The starting design is a 120-residue nanobody modelled against the helices and an adjoining loop of a CATRA-Associated Small Protein domain-containing protein from Pseudonocardiaceae.

Target sequence: MLEREARNDALDVLDDLLGWELPSDRWPEVSARLTALAAAVRANDSAGVTAATVQLELISPLMGPGMGKEPTVPPTDAVREQQAEIVDSLRDKPDDDHPRTG

Starting binder: DVQLVESGGGLVQPGGSLRLSCAASGDISNILAMGWYRQAPGKQRELVATITTDGDTFYADSVKGRFTISRDNAKNTVYLQMNSLRPEDTAVYYCNALVQRSLRDIPPYWGQGTLVTVSS

Modelled complex:
């Protein structure tokens, strides 16, 4: 249903996200992008999954912590739950011809 | 390589408007998204607005309803229309271009920045 590249790119950014550190007021913006990603996954919308993945990369701390001195924090529990639910949805899309061993 | 040329910054009164431009040149066929970030003194650089090549946009909550990002594909130029400007919008604004999803392999390209000052 989802193109393999879109699925794999989303899984990569979701795994990276667990290691992000951002100012505490940025996590709601990340959560909004995770909500959009989850909706695209539920709709089997490969273009929407790719767009949401790019938007997550653009809010990533790798896009420039700059020279600011604001404290940063890891993901909140709510963000971790969103991330885990999307990962489960992406991994639960294999067909029934392959036993699920992992 | 991608080169980015920013313009449009300046001094403006509160409530005023500015339009920033960022023209991309060079190896532009691989650009996935472009965006505007800003950095005020003593703060970390923060996302302002982004646009993908498919036209999908994102805005920081602090600028929603006041700022609009747009793209002119014929000119490979991204604009940031900034309305209802406030003193807290004062910052150096940076344009960037993302050419690869793995930022650890190829980091994004950045412009040199353009200063926006909102002061009465």
């Amino acid at each position: 249903m989802l193109e393999r590249e879109a699925r794999n790119d989303a899984l990569d950014v979701l795994d990276d996200l667990l290691g992000w550190e951002l100012p505490s007021d940025r996590w709601p913006e990340v959560s909004a992008r995770l909500t959009a990603l989850a909706a695209a996954v539920r709709a089997n919308d490969s273009a929407g999954v790719t767009a949401a993945t790019v938007q997550l990369e653009l809010i990533s701390p790798l896009m420039g912590p700059g020279m600011g001195k604001e404290p940063t924090v890891p993901p909140t529990d709510a963000v971790r739950e969103q991330q885990a639910e999307i990962v489960d949805s992406l991994r639960d899309k294999p067909d029934d011809d392959h036993p699920r061993t992992g | 390589d991608v080169q980015l040329v920013e313009s449009g910054g300046g001094l403006v009164q509160p409530g005023g408007s500015l339009r920033l431009s960022c023209a991309a040149s060079g190896d532009i066929s691989n650009i996935l998204a472009m965006g505007w970030y800003r950095q005020a003194p003593g703060k970390q650089r923060e996302l302002v607005a982004t646009i993908t090549t498919d036209g999908d946009t994102f805005y920081a909550d602090s600028v929603k309803g006041r700022f609009t990002i747009s793209r002119d594909n014929a000119k490979n130029t991204v604009y940031l229309q900034m309305n209802s400007l406030r003193p807290e919008d004062t910052a150096v604004y940076y344009c960037n271009a993302l050419v690869q999803r793995s930022l650890r392999d190829i980091p994004p390209y950045w412009g040199q920045g353009t200063l926006v000052t909102v002061s009465s």

Numbering runs sequentially along each chain, without an antibody scheme. The binder's CDR3 reaches an acidic patch, where R101 forms salt bridges with target E5 and D9, and R104 with target D16. Binder A33, T50 and L98 gather around target L58, while binder Y37, L103, P108 and W110 meet target M63.

Every structure and binding effect here is computed, not measured. Each step mutates the current lead, the best design so far.

## Step 1: Q100R+R104G

Binder Q100 has no steady partner; R104 pairs with target D16. Checked in silico, the pair looks like a downgrade. The variant cannot be placed reliably, so losing the D16 salt bridge is only a plausible cause. The starting design stays.

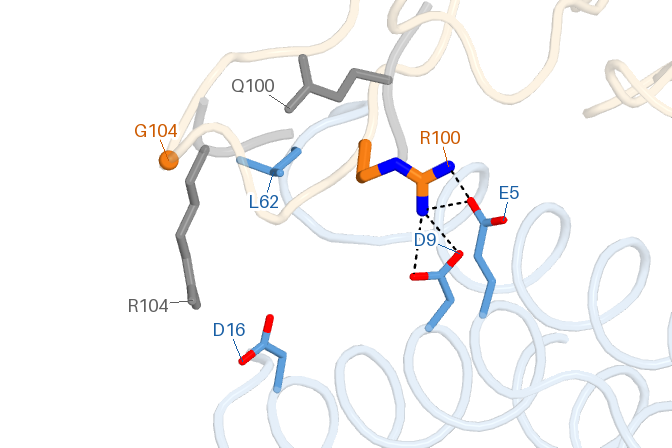
Q100R+R104G near target E5, D9 and D16, with old side chains gray, new ones orange and target residues blue. Each close-up shows one of several predicted models, with close polar atoms joined by dashes; the text goes by what most predictions agree on, which may be fewer bonds.

## Step 2: Q100R+L103Y+P108Y

Binder Q100 is unengaged, L103 rests on target L62 and M63, and P108 on M63. With these mutations, predicted binding goes up, and all three carry forward.

The pose shifts. R100 forms salt bridges with target E5 and D9, binder R101 gains one with target D16, and Y108 meets target L62. Y103 has no lasting contact. Better pairing with the acidic patch may explain the gain, though no mutation is isolated.

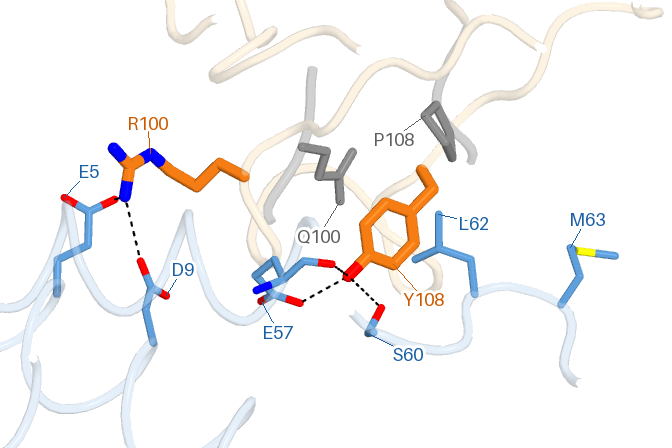
Q100R+P108Y with target E5, D9, E57, L62 and M63.

## Step 3: L98I+S102Y

Binder L98 lies against target V54, E57 and L58; S102 has no regular partner. The model suggests affinity is far higher than before, making this the current lead.

I98 keeps target E57 and L58, while Y102 grazes target D9 and D12. As the pose shifts, binder L32 reaches target D9, and binder A33 and T52 meet target V54, though binder Y37 loses its hydrogen bond to the target L58 backbone. Isoleucine branches nearer the backbone than leucine and tyrosine adds bulk, so either could reseat the binder.

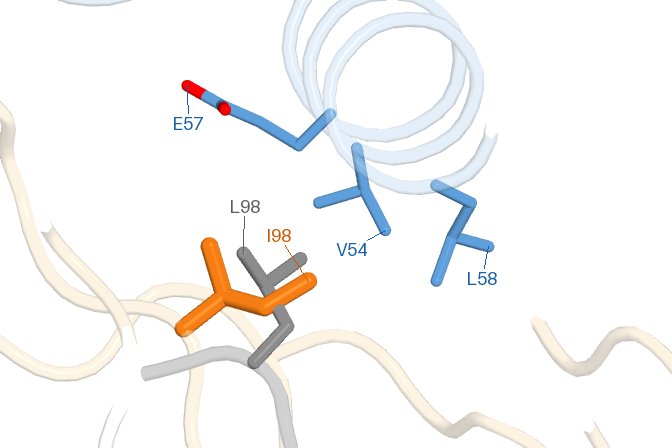
L98I beside target V54, E57 and L58.

## Step 4: I106L+P107N

Binder I106 brushes target L62, and P107 brushes target E57. For predicted binding, the pair is strongly detrimental and is dropped. No dependable pose emerges. Such light contacts explain little, but proline's rigidity may help shape CDR3.

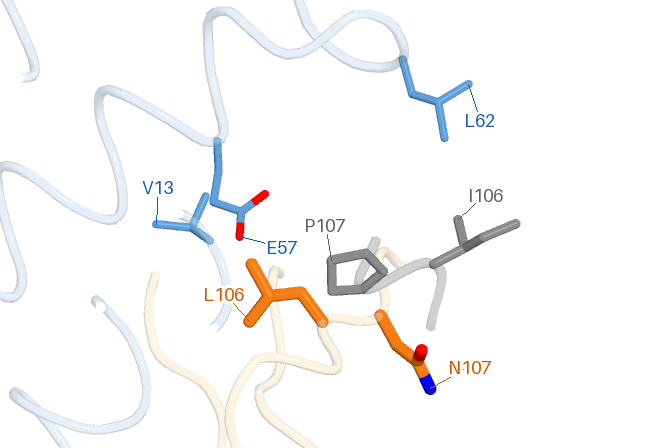
I106L+P107N laid onto the earlier pose, near target V13, E57 and L62.

## Step 5: D54N+R101I+Y108D

Binder D54 touches target A47. R101 lies along target D12, V13 and D16, forming salt bridges with D16 and E57. Y108 hydrogen-bonds to target E57 and S60 and leans on E57, L62 and M63.

The change is predicted to hurt binding badly, and its placement is uncertain. Isoleucine cannot form salt bridges, and aspartate at 108 brings negative charge toward target E57; either could contribute.

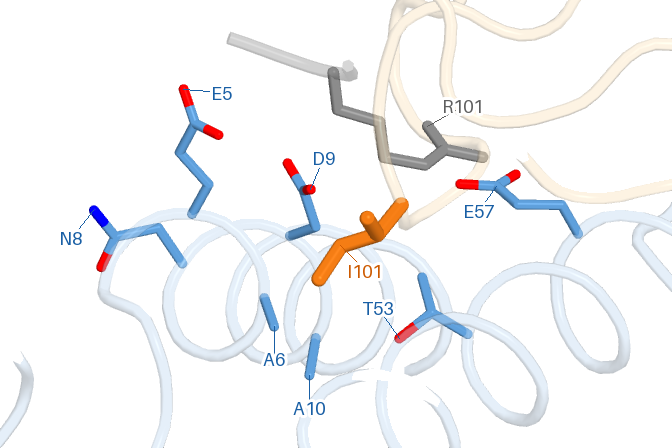
R101I overlaid on the earlier pose, near target E5, D9 and E57.

## Step 6: I98L+R100Q

Binder I98 contacts target E57 and L58; R100 pairs with target E5 and D9. This double reversion is expected to leave the binder much less able to bind.

In a shifted pose, L98 regains target V54, and Q100 hydrogen-bonds to target E5 and D9. Neutral hydrogen bonds may replace salt bridges poorly, although altered packing could also matter.

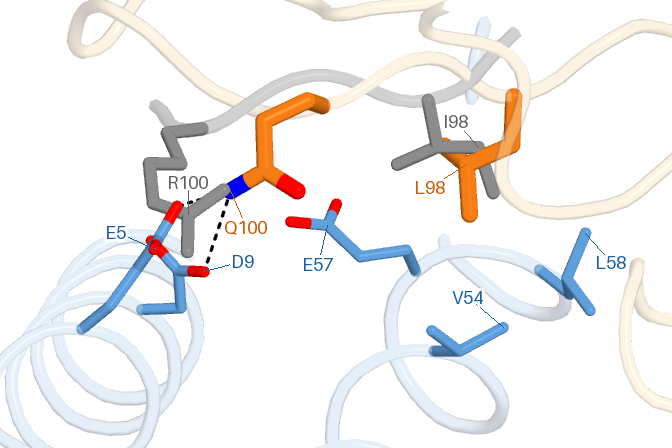
I98L+R100Q with target E5, D9, V54, E57 and L58.

## Step 7: L32G+D54E+Y102H

Binder L32 sits against target D9, D54 against target A47, and Y102 skims target D9 and D12. In silico, this looks like a major downgrade. Without a trustworthy pose the cause is unclear, though glycine removes a packing side chain and may loosen CDR1.

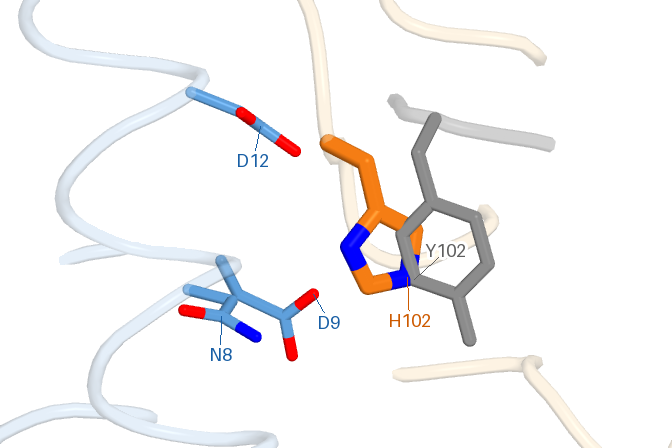
Y102H laid onto the earlier pose, beside target N8, D9 and D12.

## Step 8: L32Y+R100Q+Y108P

Binder L32 meets target D9, R100 bridges to target E5 and D9, and Y108 engages target E57, S60, L62 and M63. With these mutations, computed binding falls far below the current lead's.

The binder shifts: Y32 grazes target V54, Q100 has no stable partner, and P108 retains only target M63. Losing both salt bridges and tyrosine's hydrogen bonds is a likely reason.

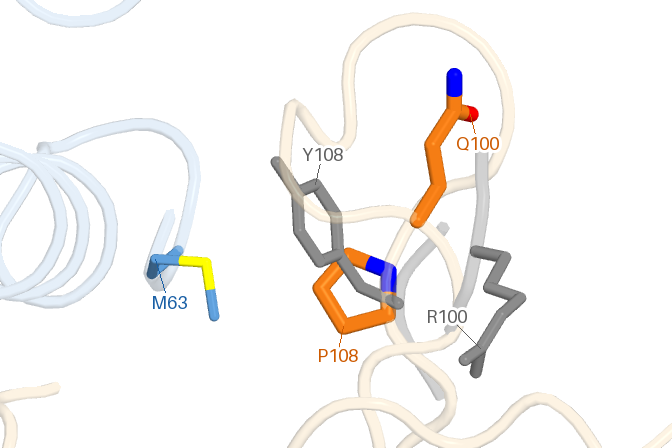
R100Q+Y108P with target M63, the old binder laid onto the new pose.

## Step 9: D54Y+D56K+I98L

Binder D54 and D56 touch target A47 and A51 respectively; I98 touches target E57 and L58. The model suggests much lower affinity.

Y54 hydrogen-bonds to target E3 and spreads over target S46, A47 and T50, while K56 keeps target A51. However, binder L98 and L47 both lack contact with target L58. New contacts at the edge may not repay lost central packing.

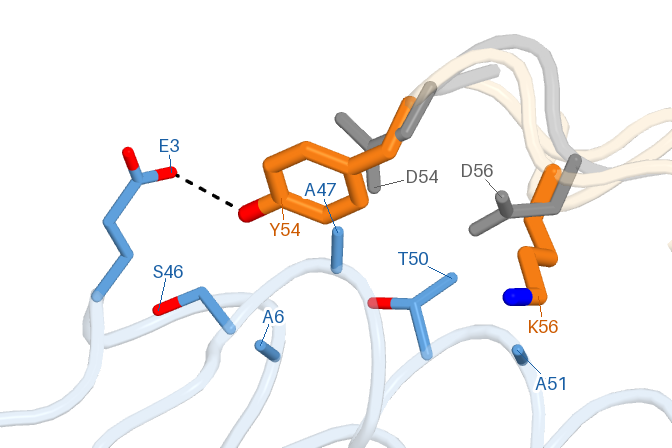
D54Y+D56K near target E3, S46, A47, T50 and A51.

## Step 10: D56Y+F58N+Y102R

Binder D56 contacts target A51, F58 covers target A51 and Q55, and Y102 lightly meets target D9 and D12. As far as predicted binding goes, the combination is detrimental.

Y56 covers target A47, G48 and A51, and R102 gains a salt bridge with target D12, but N58 keeps only target Q55. Losing aromatic packing may outweigh those additions.

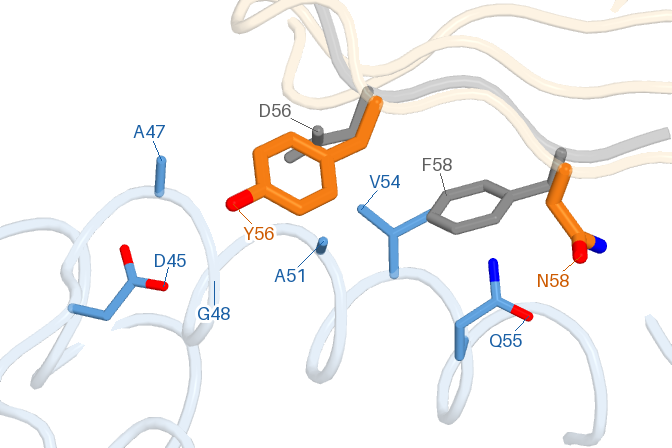
D56Y+F58N beside target A47, G48, A51 and Q55.

## Step 11: R100Q+R101I

Binder R100 pairs with target E5 and D9, and R101 with target D16 and E57. The change severely hurts modelled binding. No reliable pose results, plausibly because neither replacement offers positive charge to the acidic patch.

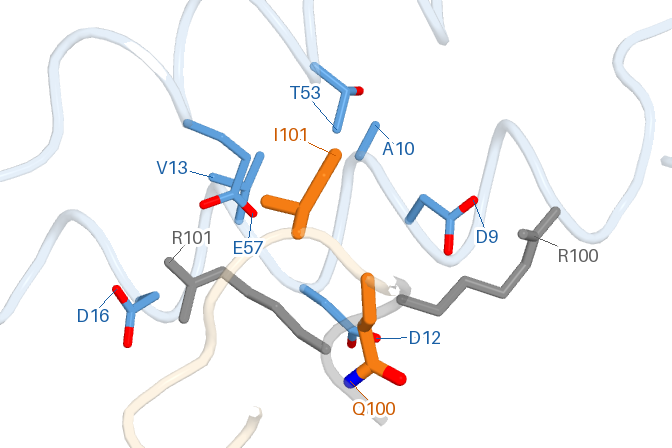
R100Q+R101I overlaid on the earlier pose, near target D9, D12, D16 and E57.

## Step 12: F58K+R100S+Y108F

Binder F58 rests on target A51 and Q55, R100 pairs with target E5 and D9, and Y108 hydrogen-bonds to target E57 and S60. The variant is predicted to be far less able to bind.

Its contacts are uncertain. Phenylalanine lacks tyrosine's hydroxyl, but any cost of that cannot be separated from losing the ring at 58 and the charge at 100.

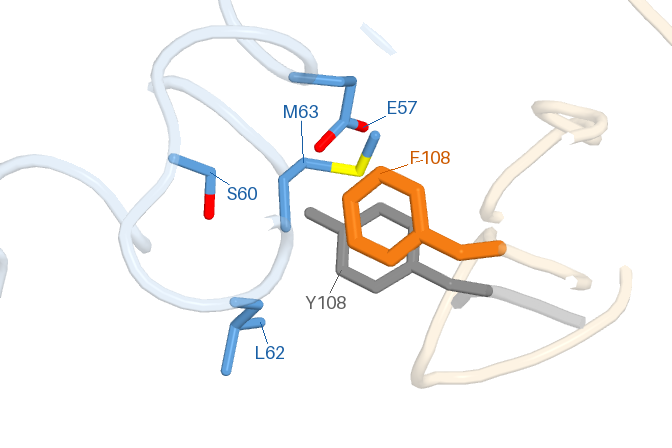
Y108F with target E57, S60, L62 and M63.

## Step 13: Y102V+P107L+Y108V

Binder Y102 grazes target D9 and D12, P107 grazes target E57, and Y108 spans target E57, S60, L62 and M63. Computationally, this looks like a steep downgrade.

The pose moves, leaving V102 and L107 without steady partners and V108 on target M63 alone. Valine probably lacks the reach and polarity useful at 108, and the loop may also miss its proline.

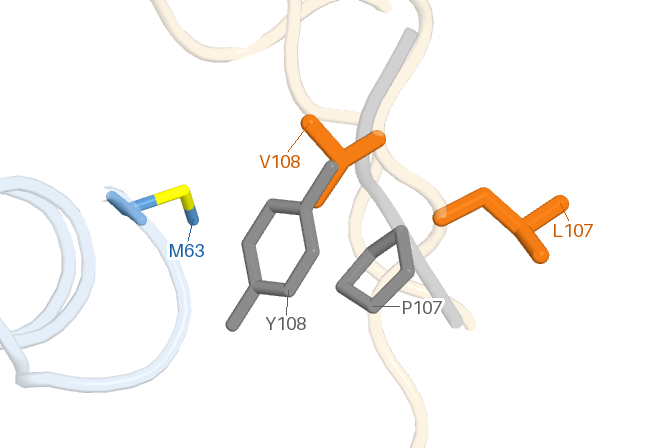
P107L+Y108V with target M63, the old binder laid onto the new pose.

## Step 14: T50K+T53V

Binder T50 sits against target L58, and binder T53 just reaches the target's own T50. With this pair, predicted binding is sharply down. The complex has no convincing arrangement; a long, charged lysine may fit poorly against nonpolar L58.

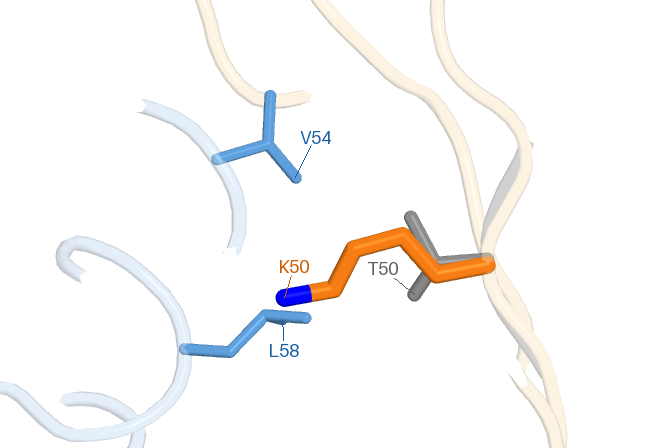
T50K laid onto the earlier pose, beside target V54 and L58.

## Step 15: T50I+R100E

Binder T50 contacts target L58, while R100 pairs with target E5 and D9. The model puts affinity far lower than before. The pose is unresolved, but glutamate at 100 would be expected to repel those acids.

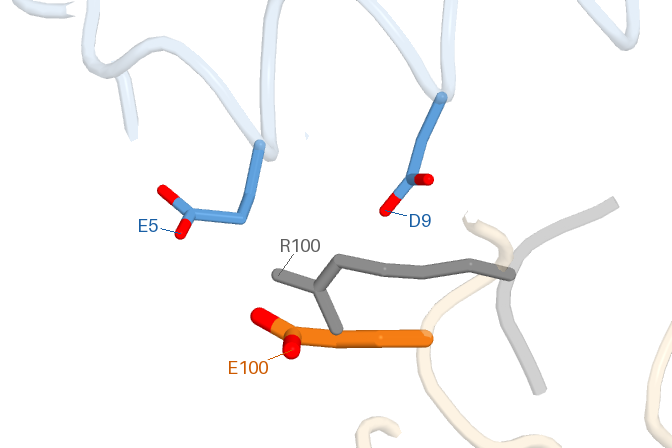
R100E near target E5 and D9.

## Step 16: T50M+D54N+R100E

Binder T50 meets target L58, D54 meets target A47, and R100 bridges to target E5 and D9. For computed binding, these mutations are highly detrimental.

M50 keeps target L58 and N54 only skims target A47. E100 sits close to target E5 and D9, which supports charge repulsion as a contributor.

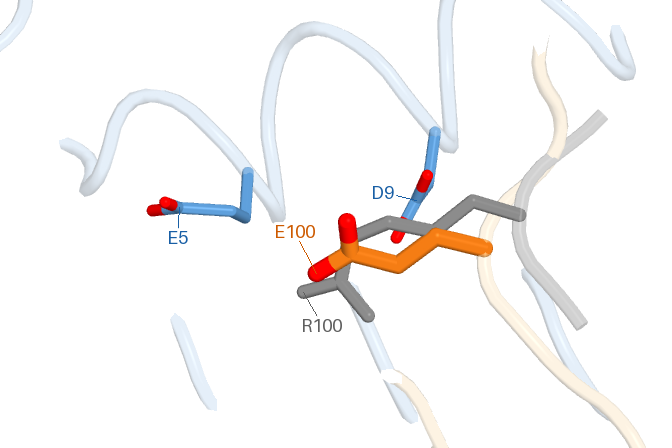
R100E with target E5 and D9.

## Step 17: F58W+I106V+Y108E

Binder F58 covers target A51 and Q55, I106 brushes target L62, and Y108 engages target E57, S60, L62 and M63. The change is predicted to hurt binding greatly.

In a shifted pose, W58 meets target R33 and Q55, and V106 has no steady contact. E108 keeps target M63 and hydrogen-bonds to the target G64 backbone, but loses tyrosine's other partners, perhaps because E57 repels it.

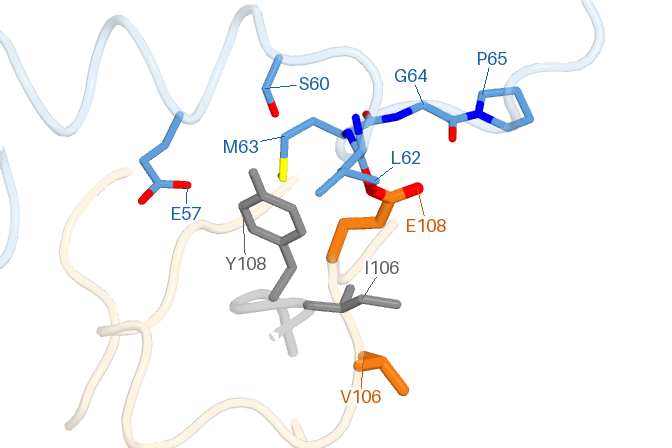
I106V+Y108E near target E57, S60, L62, M63 and G64.

## Step 18: L32K+D54V+R100H

Binder L32 touches target D9, D54 touches target A47, and R100 pairs with target E5 and D9. The variant is expected to bind far less well.

K32 forms salt bridges with target D9 and E57, binder V54 is unengaged, and H100 hydrogen-bonds to target E5 and D9. Mostly neutral histidine may be a poor substitute for arginine, even with lysine added nearby.

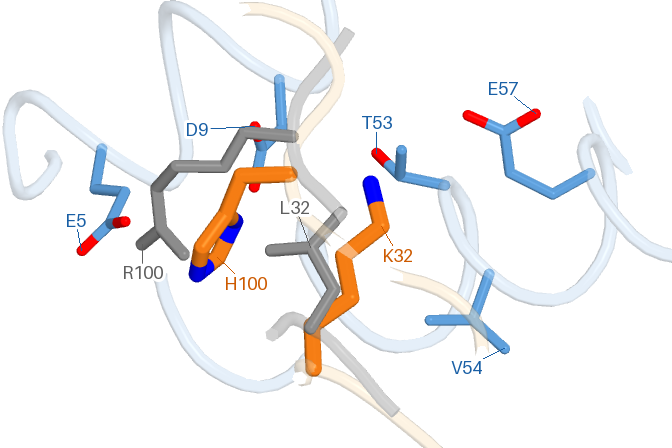
L32K+R100H with target E5, D9, V54 and E57.

## The final design

The best design comes from step 3 and carries L98I+Q100R+S102Y+L103Y+P108Y. It is predicted to bind far better than the start, with a confidently modelled interface.

Final sequence: DVQLVESGGGLVQPGGSLRLSCAASGDISNILAMGWYRQAPGKQRELVATITTDGDTFYADSVKGRFTISRDNAKNTVYLQMNSLRPEDTAVYYCNAIVRRYYRDIPYYWGQGTLVTVSS

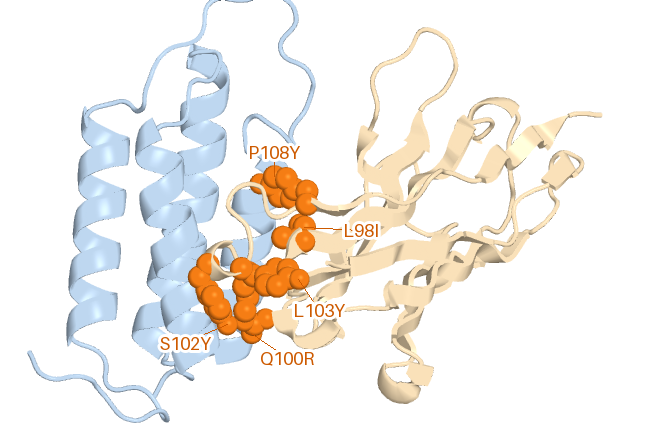
The whole final complex, with the target pale blue, the binder pale orange and side chains that differ from the start as orange spheres.

Because mutations always come in groups, preferences at single positions are inferences. The predictions favor long, positive side chains facing the acidic patch: binder R100 for target E5 and D9, and binder R101 for target D16 and E57. At binder position 108 they favor tyrosine, which combines hydrogen bonds to target E57 and S60 with packing against L62 and M63.

They also favor uncharged packing around these anchors: binder I98, T50 and L47 on target L58; binder A33 and T52 on target V54; binder F58 on target A51 and Q55; and binder Y37 and W110 on target M63. Binder Y102 and Y103 are carried along with little direct contact.

The predictions argue against neutralizing the arginines, placing acids at binder 100 or 108, shrinking Y108 and, more tentatively, putting charge at binder 50 or replacing P107. Extra contacts at the rim do not appear to compensate for disturbing this core.